Researcher: Which surface does the binder cover on the Aeromonas transcriptional regulator GutM? The design is a 66-residue minibinder.

Target: MDSVNALIIVASGAWTLQMGFGFIQMQTFNKLIQKMAQCGDMKIGRSLGRFSSRVIVVFSHDHDGVIIDASIIKGRTVFARPNPFDAMIGQNVLNIHAVAMSGKFDKKTSEALRSAVS

Starting binder: SRLERYIEVLERADERYNSAQVREYIRRLRRIDPSDEERAREVFFELGGVVDNPEMYVDILIELFQ

Predicted complex (target, then binder):
Amino acid sequence: MDSVNALIIVASGAWTLQMGFGFIQMQTFNKLIQKMAQCGDMKIGRSLGRFSSRVIVVFSHDHDGVIIDASIIKGRTVFARPNPFDAMIGQNVLNIHAVAMSGKFDKKTSEALRSAVS
Amino acid sequence: SRLERYIEVLERADERYNSAQVREYIRRLRRIDPSDEERAREVFFELGGVVDNPEMYVDILIELFQ
């Protein structure tokens, strides 16, 4: 009885913390989007498919199309932590398709980059 | 207008996802003065903080920034 109750409490606590982390990560994503939208015009791309690994790329660019800020999110959902994507800084959005096809990035990242500029 | 664009994107999302959250935010946006672009922006992005379907929100953002 006491051992079963302890397992239930631990499992319930773990599940609650997991839901809380998901909420916090969505707030983090939303703040990132709002911050980047203030800096310039935005582009958002997402890799194809609904399984295992997904890539979301987010970048803002100036009036001339020059990328001034960029982030990449790798994971199953938007709940993965965003990371800087500095390789894009200074690139022009008009060149992103060529950059995506350069072979420098994995397949999912290339898909996300192409999606952002389609 | 910026407000009209927010409403349009959300209406398309509601057609696809049939989301009560989205319908609530459309209603809130429609009450905002079109000249008050800062208020419209605040309300639109508030949805991202409470959305229960993250994939829907990403679709909304992708369409918004096309």
């Amino acid at each position: 009885m006491d051992s079963v109750n302890a397992l239930i409490i631990v499992a319930s606590g773990a599940w609650t913390l997991q839901m809380g982390f998901g909420f916090i990560q969505m707030q983090t994503f939303n703040k990132l989007i709002q911050k980047m939208a203030q800096c310039g015009d935005m582009k958002i791309g997402r890799s194809l498919g609904r399984f295992s690994s997904r890539v979301i790329v987010v970048f803002s660019h100036d009036h001339d199309g020059v990328i001034i800020d960029a982030s990449i999110i790798k994971g199953r959902t938007v709940f993965a932590r965003p990371n800087p994507f500095d390789a894009m800084i200074g690139q022009n959005v008009l060149n992103i398709h060529a950059v995506a096809m350069s072979g420098k990035f994995d397949k999912k990242t290339s898909e996300a980059l192409r999606s952002a500029v389609s | 207008s910026r407000l009209e664009r927010y409403i349009e994107v959300l209406e398309r999302a509601d057609e696809r996802y049939n989301s009560a959250q989205v319908r609530e935010y459309i209603r809130r946006l429609r009450r905002i003065d079109p000249s008050d672009e800062e208020r419209a922006r605040e309300v639109f992005f508030e949805l991202g903080g409470v959305v229960d379907n993250p994939e829907m929100y990403v679709d909304i953002l992708i369409e918004l920034f096309q």

Modeller: It covers a target helix bearing Met26, Phe29, Asn30 and Ile33, neighbouring strands bearing Met42, Ile44, Arg46 and Ile56, and Arg54 in a loop. The binder meets this mix of hydrophobic and polar groups with its third and fourth helices. All structures and outcomes here are predictions, with no measurements behind them.

Researcher: L61W: keep or toss, binding-wise?

Modeller: Toss; predicted binding worsens. The binder's Leu61, in helix 4, rests against target Phe29 and Ile33. With tryptophan the binder cannot be placed reliably, perhaps because the large ring does not fit there.

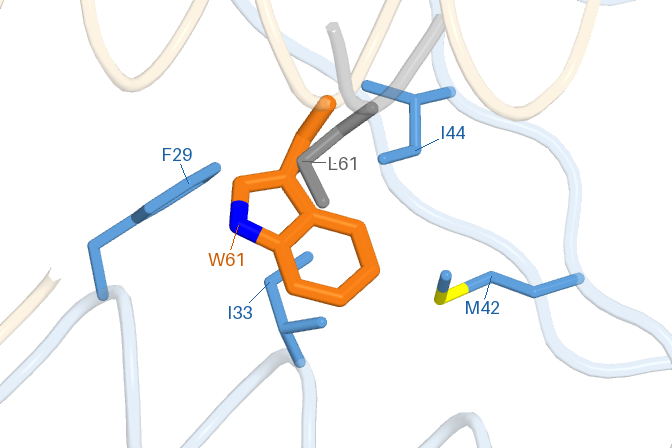
L61W near target Phe29, Ile33, Met42 and Ile44, with the old side chain gray, the new one orange and target residues blue. Here and below, any dashes link polar atoms that lie close in one sampled model; the text counts only contacts that most of the models share.

Researcher: Does F45D/G49R strengthen the binder's hold?

Modeller: No, predicted binding gets weaker. In binder helix 3, Phe45 lies against target Gln34, and Phe45 and Gly49 make backbone hydrogen bonds to target Asn30 and Gln27 respectively. The variant's position is uncertain. Losing the ring or crowding the glycine site could each be responsible.

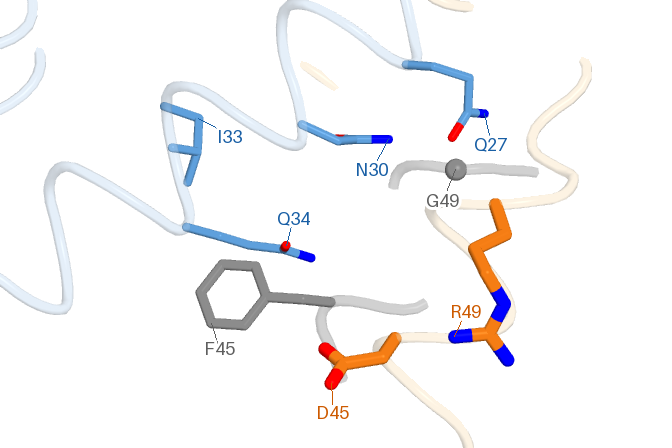
F45D/G49R near target Gln27, Asn30, Ile33 and Gln34.

Researcher: Assess whether R41N/L61V/F65E damages binding.

Modeller: It does; predicted binding suffers, and no dependable arrangement emerges. The binder's Arg41 only grazes the target, but its Phe65 covers target Ile33, Ala37, Met42 and Ile44. A charge on that greasy patch is a plausible cause, though shortening Leu61 may also cost contact.

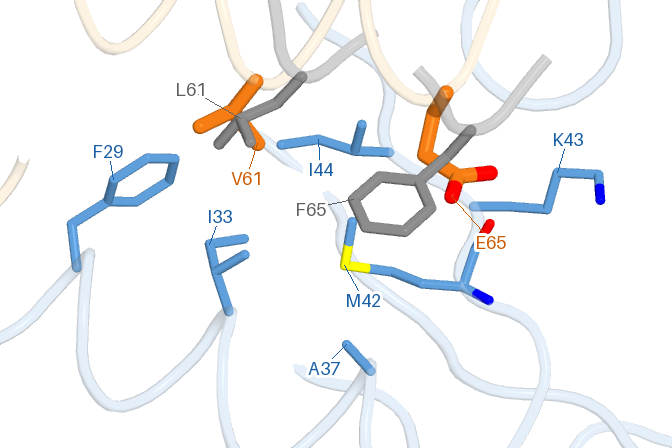
F65E and L61V near target Phe29, Ile33, Ala37, Met42 and Ile44.

Researcher: Would you expect D59F to destabilise the complex?

Modeller: Yes, it is predicted to be less stable. Asp59, in binder helix 4, forms a salt bridge with target Arg46. Phenylalanine cannot supply that charge pairing, which may be why the binder's placement becomes uncertain.

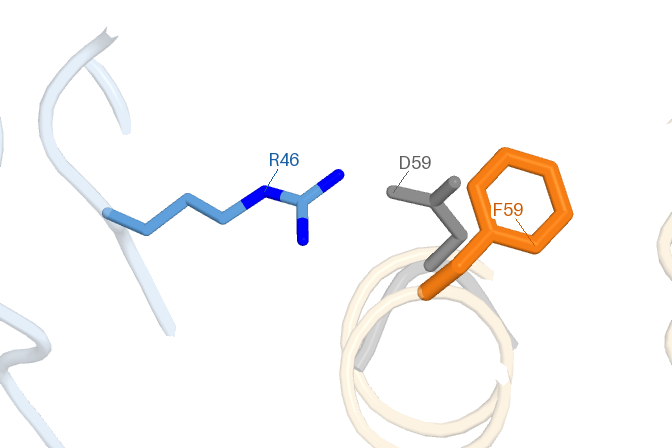
D59F beside target Arg46.

Researcher: Explain what G48E/E55R/L61I does to binding.

Modeller: It impairs predicted binding and leaves the docking unresolved. The binder's Glu55 pairs with target Arg46 and Arg54, so arginine would likely turn attraction into repulsion. Binder Gly48, which skims target Met26 and Asn30, and Leu61 change too, so the blame cannot be assigned.

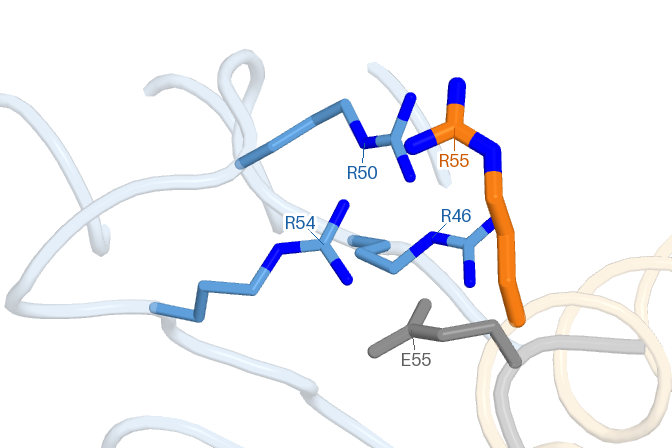
E55R near target Arg46, Arg50 and Arg54, with the variant laid onto the earlier design's pose.

Researcher: P54F: keep or toss?

Modeller: Keep; predicted binding improves. Pro54, at the start of binder helix 4, touches target Met26 and Val78. Phenylalanine retains Met26 and trades Val78 for target Phe29, Arg54 and Ile56. The ring seems to fill a largely hydrophobic space that proline cannot reach. This becomes the best design so far.

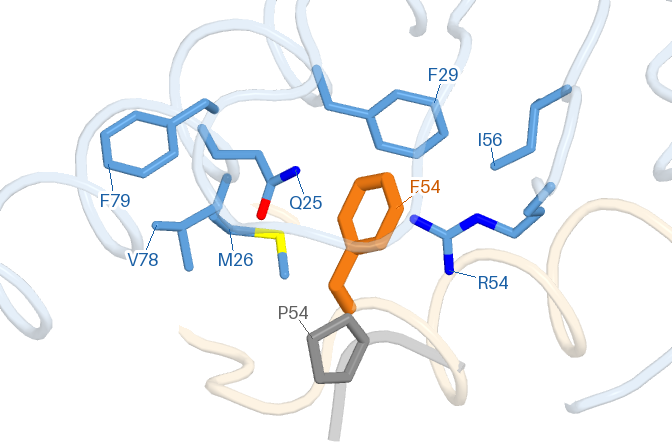
P54F among target Met26, Phe29, Arg54, Ile56 and Val78.

Researcher: Does adding I32L/G48P/E55D strengthen the hold?

Modeller: Yes, it strengthens predicted binding, and all three carry forward. The binder's Pro48 settles against target Met26 and Asn30, which glycine only skims. Its Asp55 keeps the salt bridges to target Arg46 and Arg54, adding one to Arg76 and a backbone hydrogen bond to Arg46. Binder position 32, in a loop, makes no lasting contact either way. The gains appear to outweigh lost contacts from binder Val51 to target Met26 and binder Leu61 to target Ile44, but no single replacement can take the credit.

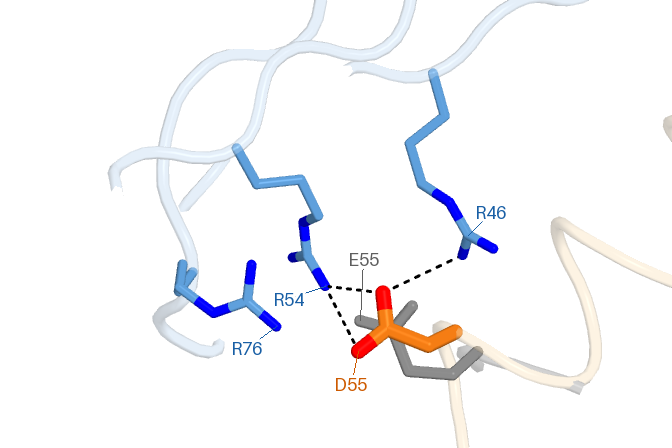
E55D near target Arg46, Arg54 and Arg76.

Researcher: Assess whether P48D/Y57L damages binding.

Modeller: It doesn't; predicted binding improves, and both stay. The binder's Leu57 keeps tyrosine's contacts with target Met26 and Phe29 but gives up its hydrogen bond to Asn30. Binder Asp48 now makes a hydrogen bond to Asn30 and also reaches target Gln27, so the pair may work by handing over that polar role. Elsewhere, binder Arg41 gains a hydrogen bond to the backbone of target Gln34, while binder Asp55 loses its salt bridge to Arg46.

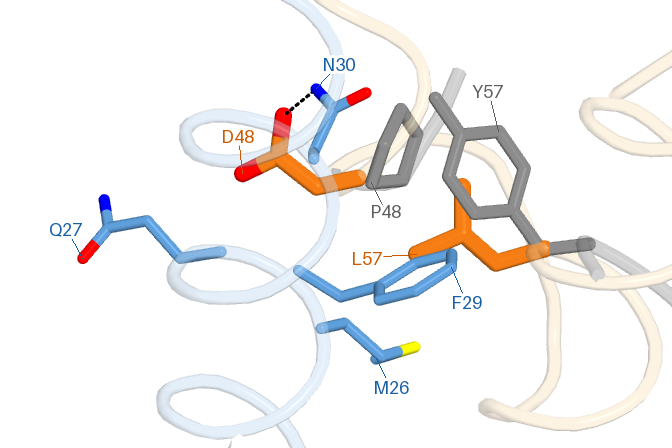
P48D/Y57L near target Met26, Gln27, Phe29 and Asn30.

Researcher: Would you expect F65N to destabilise the complex?

Modeller: Yes, the predicted loss is large. The binder's Asn65 still touches target Met42 and Ile44, and even hydrogen-bonds to the Met42 backbone, but it loses Ile33 and Ala37. The hydrogen bonds from binder Arg41 and Asp48 also go. One new polar bond apparently cannot replace a ring covering this hydrophobic patch.

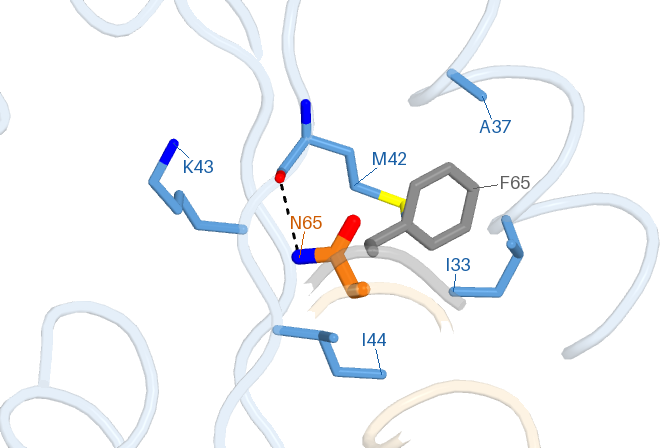
F65N near target Ile33, Ala37, Met42 and Ile44.

Researcher: Explain what F45Y does to binding.

Modeller: It greatly impairs predicted binding. The binder's Tyr45 stays against target Gln34, but the backbone hydrogen bond to Asn30 disappears, as do the hydrogen bonds from binder Arg41 and Asp48. Binder Phe44 gains contact with target Ile33 and Ala37, while binder Phe65 loses Ala37. The added hydroxyl seems enough to disturb how helix 3 sits.

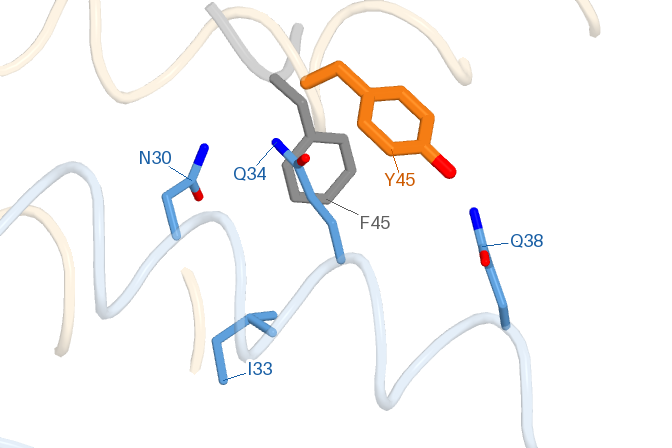
F45Y near target Asn30, Ile33, Gln34 and Gln38.

Researcher: L47E/D59N/I62V: keep or toss?

Modeller: Toss; predicted binding worsens sharply, and the binder shifts. Its Asn59 offers target Arg46 a neutral hydrogen bond in place of a salt bridge. Its Val62, shorter than isoleucine, keeps target Ile44 but trades Arg46 for Gly45. Binder position 47, formerly just brushing Asn30, gains a backbone hydrogen bond to target Gln27, while Arg41 and Phe45 lose their hydrogen bonds. A looser grip around Arg46 may contribute.

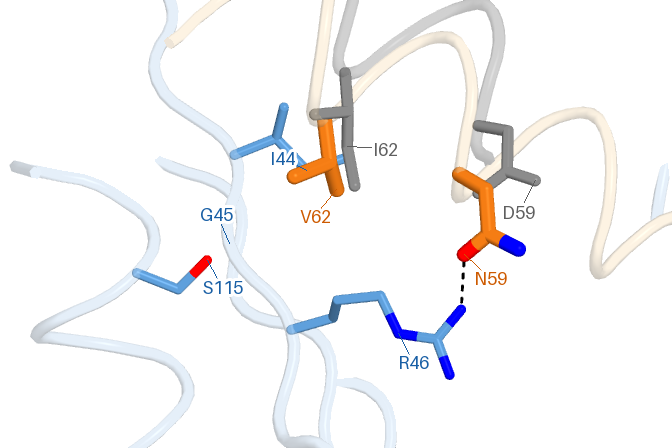
I62V and D59N near target Ile44, Gly45 and Arg46.

Researcher: Does Y25F strengthen the hold?

Modeller: Yes, predicted binding is stronger, and this becomes the best design so far. Position 25, in binder helix 2, has no persistent target contact with either side chain, so the contacts do not explain it. Removing the hydroxyl might suit the binder's own fold, but that is a guess.

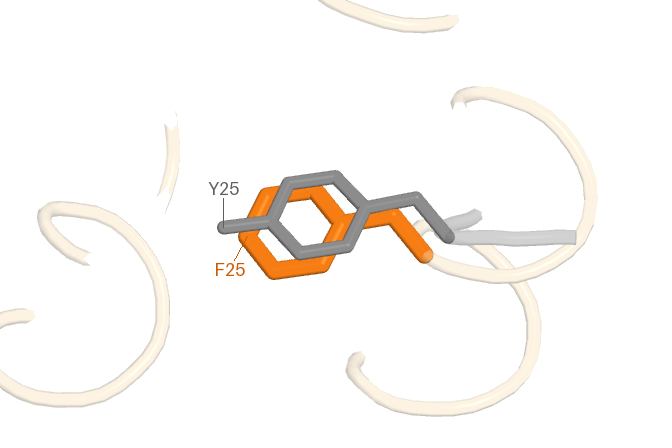
Y25F, with no target residue close enough to be drawn.

Researcher: Assess whether F45A/D48V/V58I damages binding.

Modeller: It does; predicted binding suffers badly, with no trustworthy placement. In the binder, Ala45 removes the ring lying against target Ile33 and Gln34, and Val48 cannot make aspartate's hydrogen bond to Asn30. Ile58 adds bulk where valine already meets target Phe29, Arg46 and Ile56. Any of these could contribute.

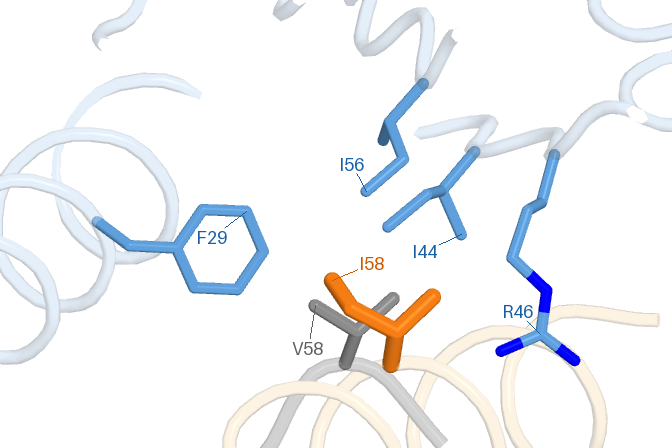
V58I among target Phe29, Ile44, Arg46 and Ile56.

Researcher: Would you expect F54Y/D59L/L61M to destabilise the complex?

Modeller: Yes, it is predicted to be far less stable, and its arrangement is unresolved. The binder's Tyr54 brings a hydroxyl into a largely hydrophobic site, Leu59 removes the salt bridge to target Arg46, and Met61 puts a more flexible chain against target Phe29 and Ile33. The charge loss echoes D59F, but it is not isolated here.

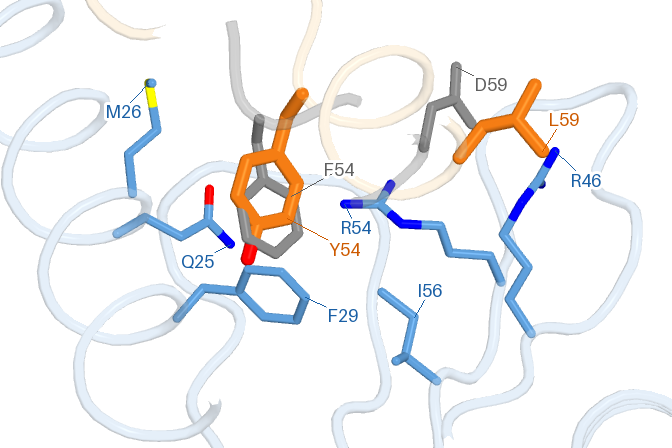
F54Y and D59L near target Met26, Phe29, Arg46, Arg54 and Ile56.

Researcher: Explain what F54K does to binding.

Modeller: It severely impairs predicted binding. The binder's Phe54 nestles among target Gln25, Met26, Phe29, Arg54 and Ile56, whereas the lysine variant finds no reliable position. Lysine probably fails to fill the space while bringing a positive charge close to the target's Arg54.

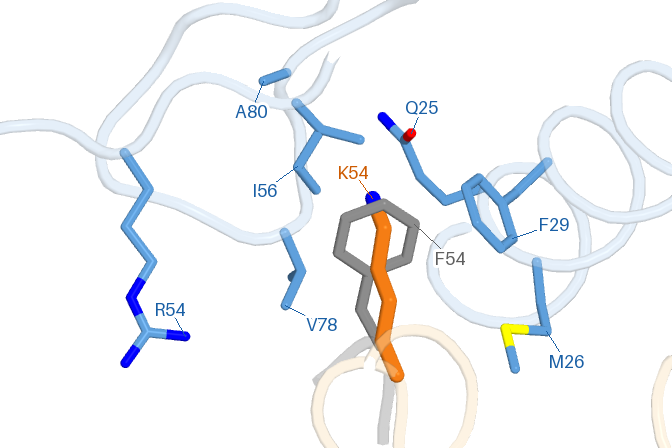
F54K among target Gln25, Met26, Phe29, Arg54 and Ile56.

Researcher: D48W/F65W: keep or toss?

Modeller: Toss; predicted binding is much worse, and the docking is uncertain. The binder's Trp48 replaces a small hydrogen-bonding partner of target Asn30 with a bulky ring. Its Trp65 stays aromatic but may be too large for the patch around target Met42 and Ile44. Crowding at either site would fit.

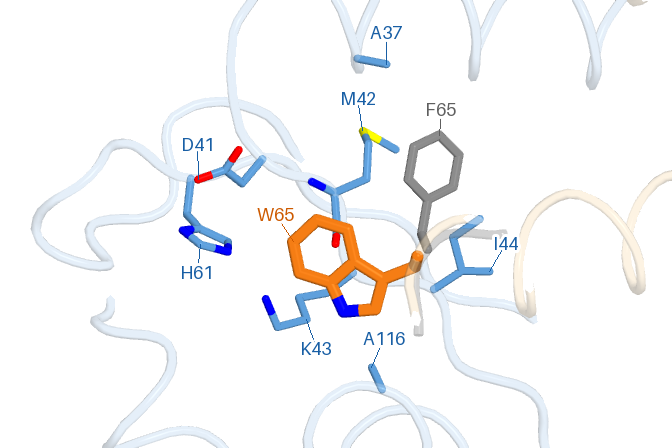
F65W near target Ala37, Met42 and Ile44, with the variant laid onto the earlier design's pose.

Researcher: Does L47M/N53R/L57F strengthen the hold?

Modeller: No, predicted binding gets weaker. The binder's Phe57 touches the same target residues as leucine: Met26, Phe29 and Asn30. Its Met47 loses a faint contact with Asn30, and loop residue Arg53 only grazes Met26, as asparagine does. Binder Asp55 regains its bonds to target Arg46, while binder Arg41 loses contact with target Gln38. These mixed changes do not clearly explain the decline.

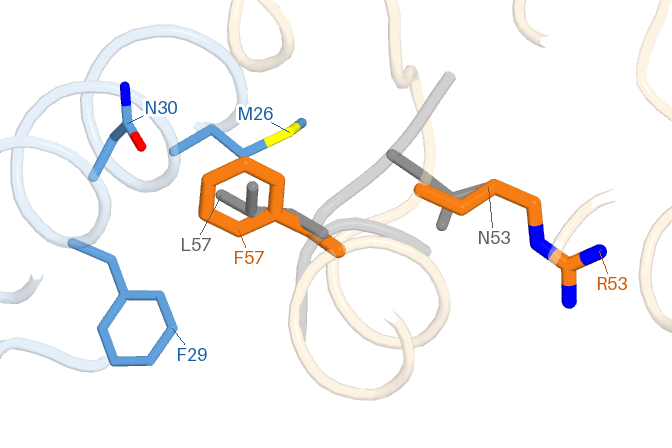
L57F and N53R near target Met26, Phe29 and Asn30.

Researcher: Which design comes out best overall?

Modeller: The one carrying Y25F/I32L/G48D/P54F/E55D/Y57L relative to the start. Its predicted binding is far better than the starting design's, and its interface is modelled with confidence.

Final binder: SRLERYIEVLERADERYNSAQVREFIRRLRRLDPSDEERAREVFFELDGVVDNFDMLVDILIELFQ

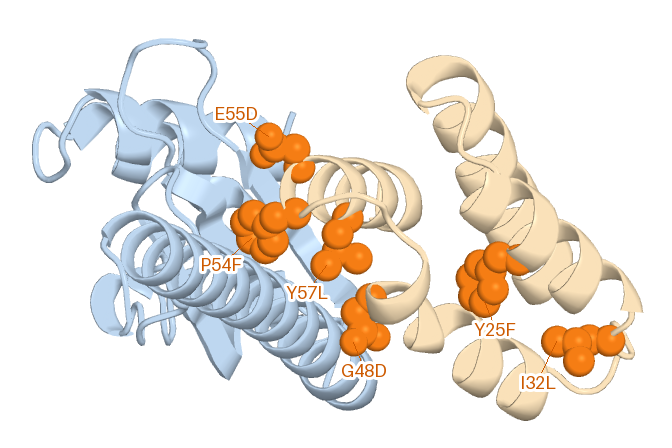
The final complex, with the target pale blue, the binder pale orange and side chains that differ from the start as orange spheres.

Researcher: What does this target want from a binder?

Modeller: The predictions favor a hydrophobic face on binder helix 4 with phenylalanine at each end: Phe54 against target Met26, Phe29 and Ile56, and Phe65 over target Ile33, Ala37, Met42 and Ile44. Between them, the best design uses the binder's aliphatic Leu57, Val58, Leu61 and Ile62. Alongside, the predictions favor acidic side chains at binder positions 55 and 59, facing target Arg54 and Arg46.

On binder helix 3, they favor Phe45 against target Ile33 and Gln34, and Asp48 hydrogen-bonding to target Asn30, though Asp48's benefit appears only together with Leu57. Binder Arg41 adds a bond to the Gln34 backbone, and Phe25 is favored away from the interface for unclear reasons.

The single replacements argue against lysine at binder position 54, asparagine at 65, tryptophan at 61, tyrosine at 45 and trading away the charge at 59 for a ring. Extra bulk at 48 or 65 and a positive charge at 55 also look unfavorable, though that evidence comes only from combined replacements.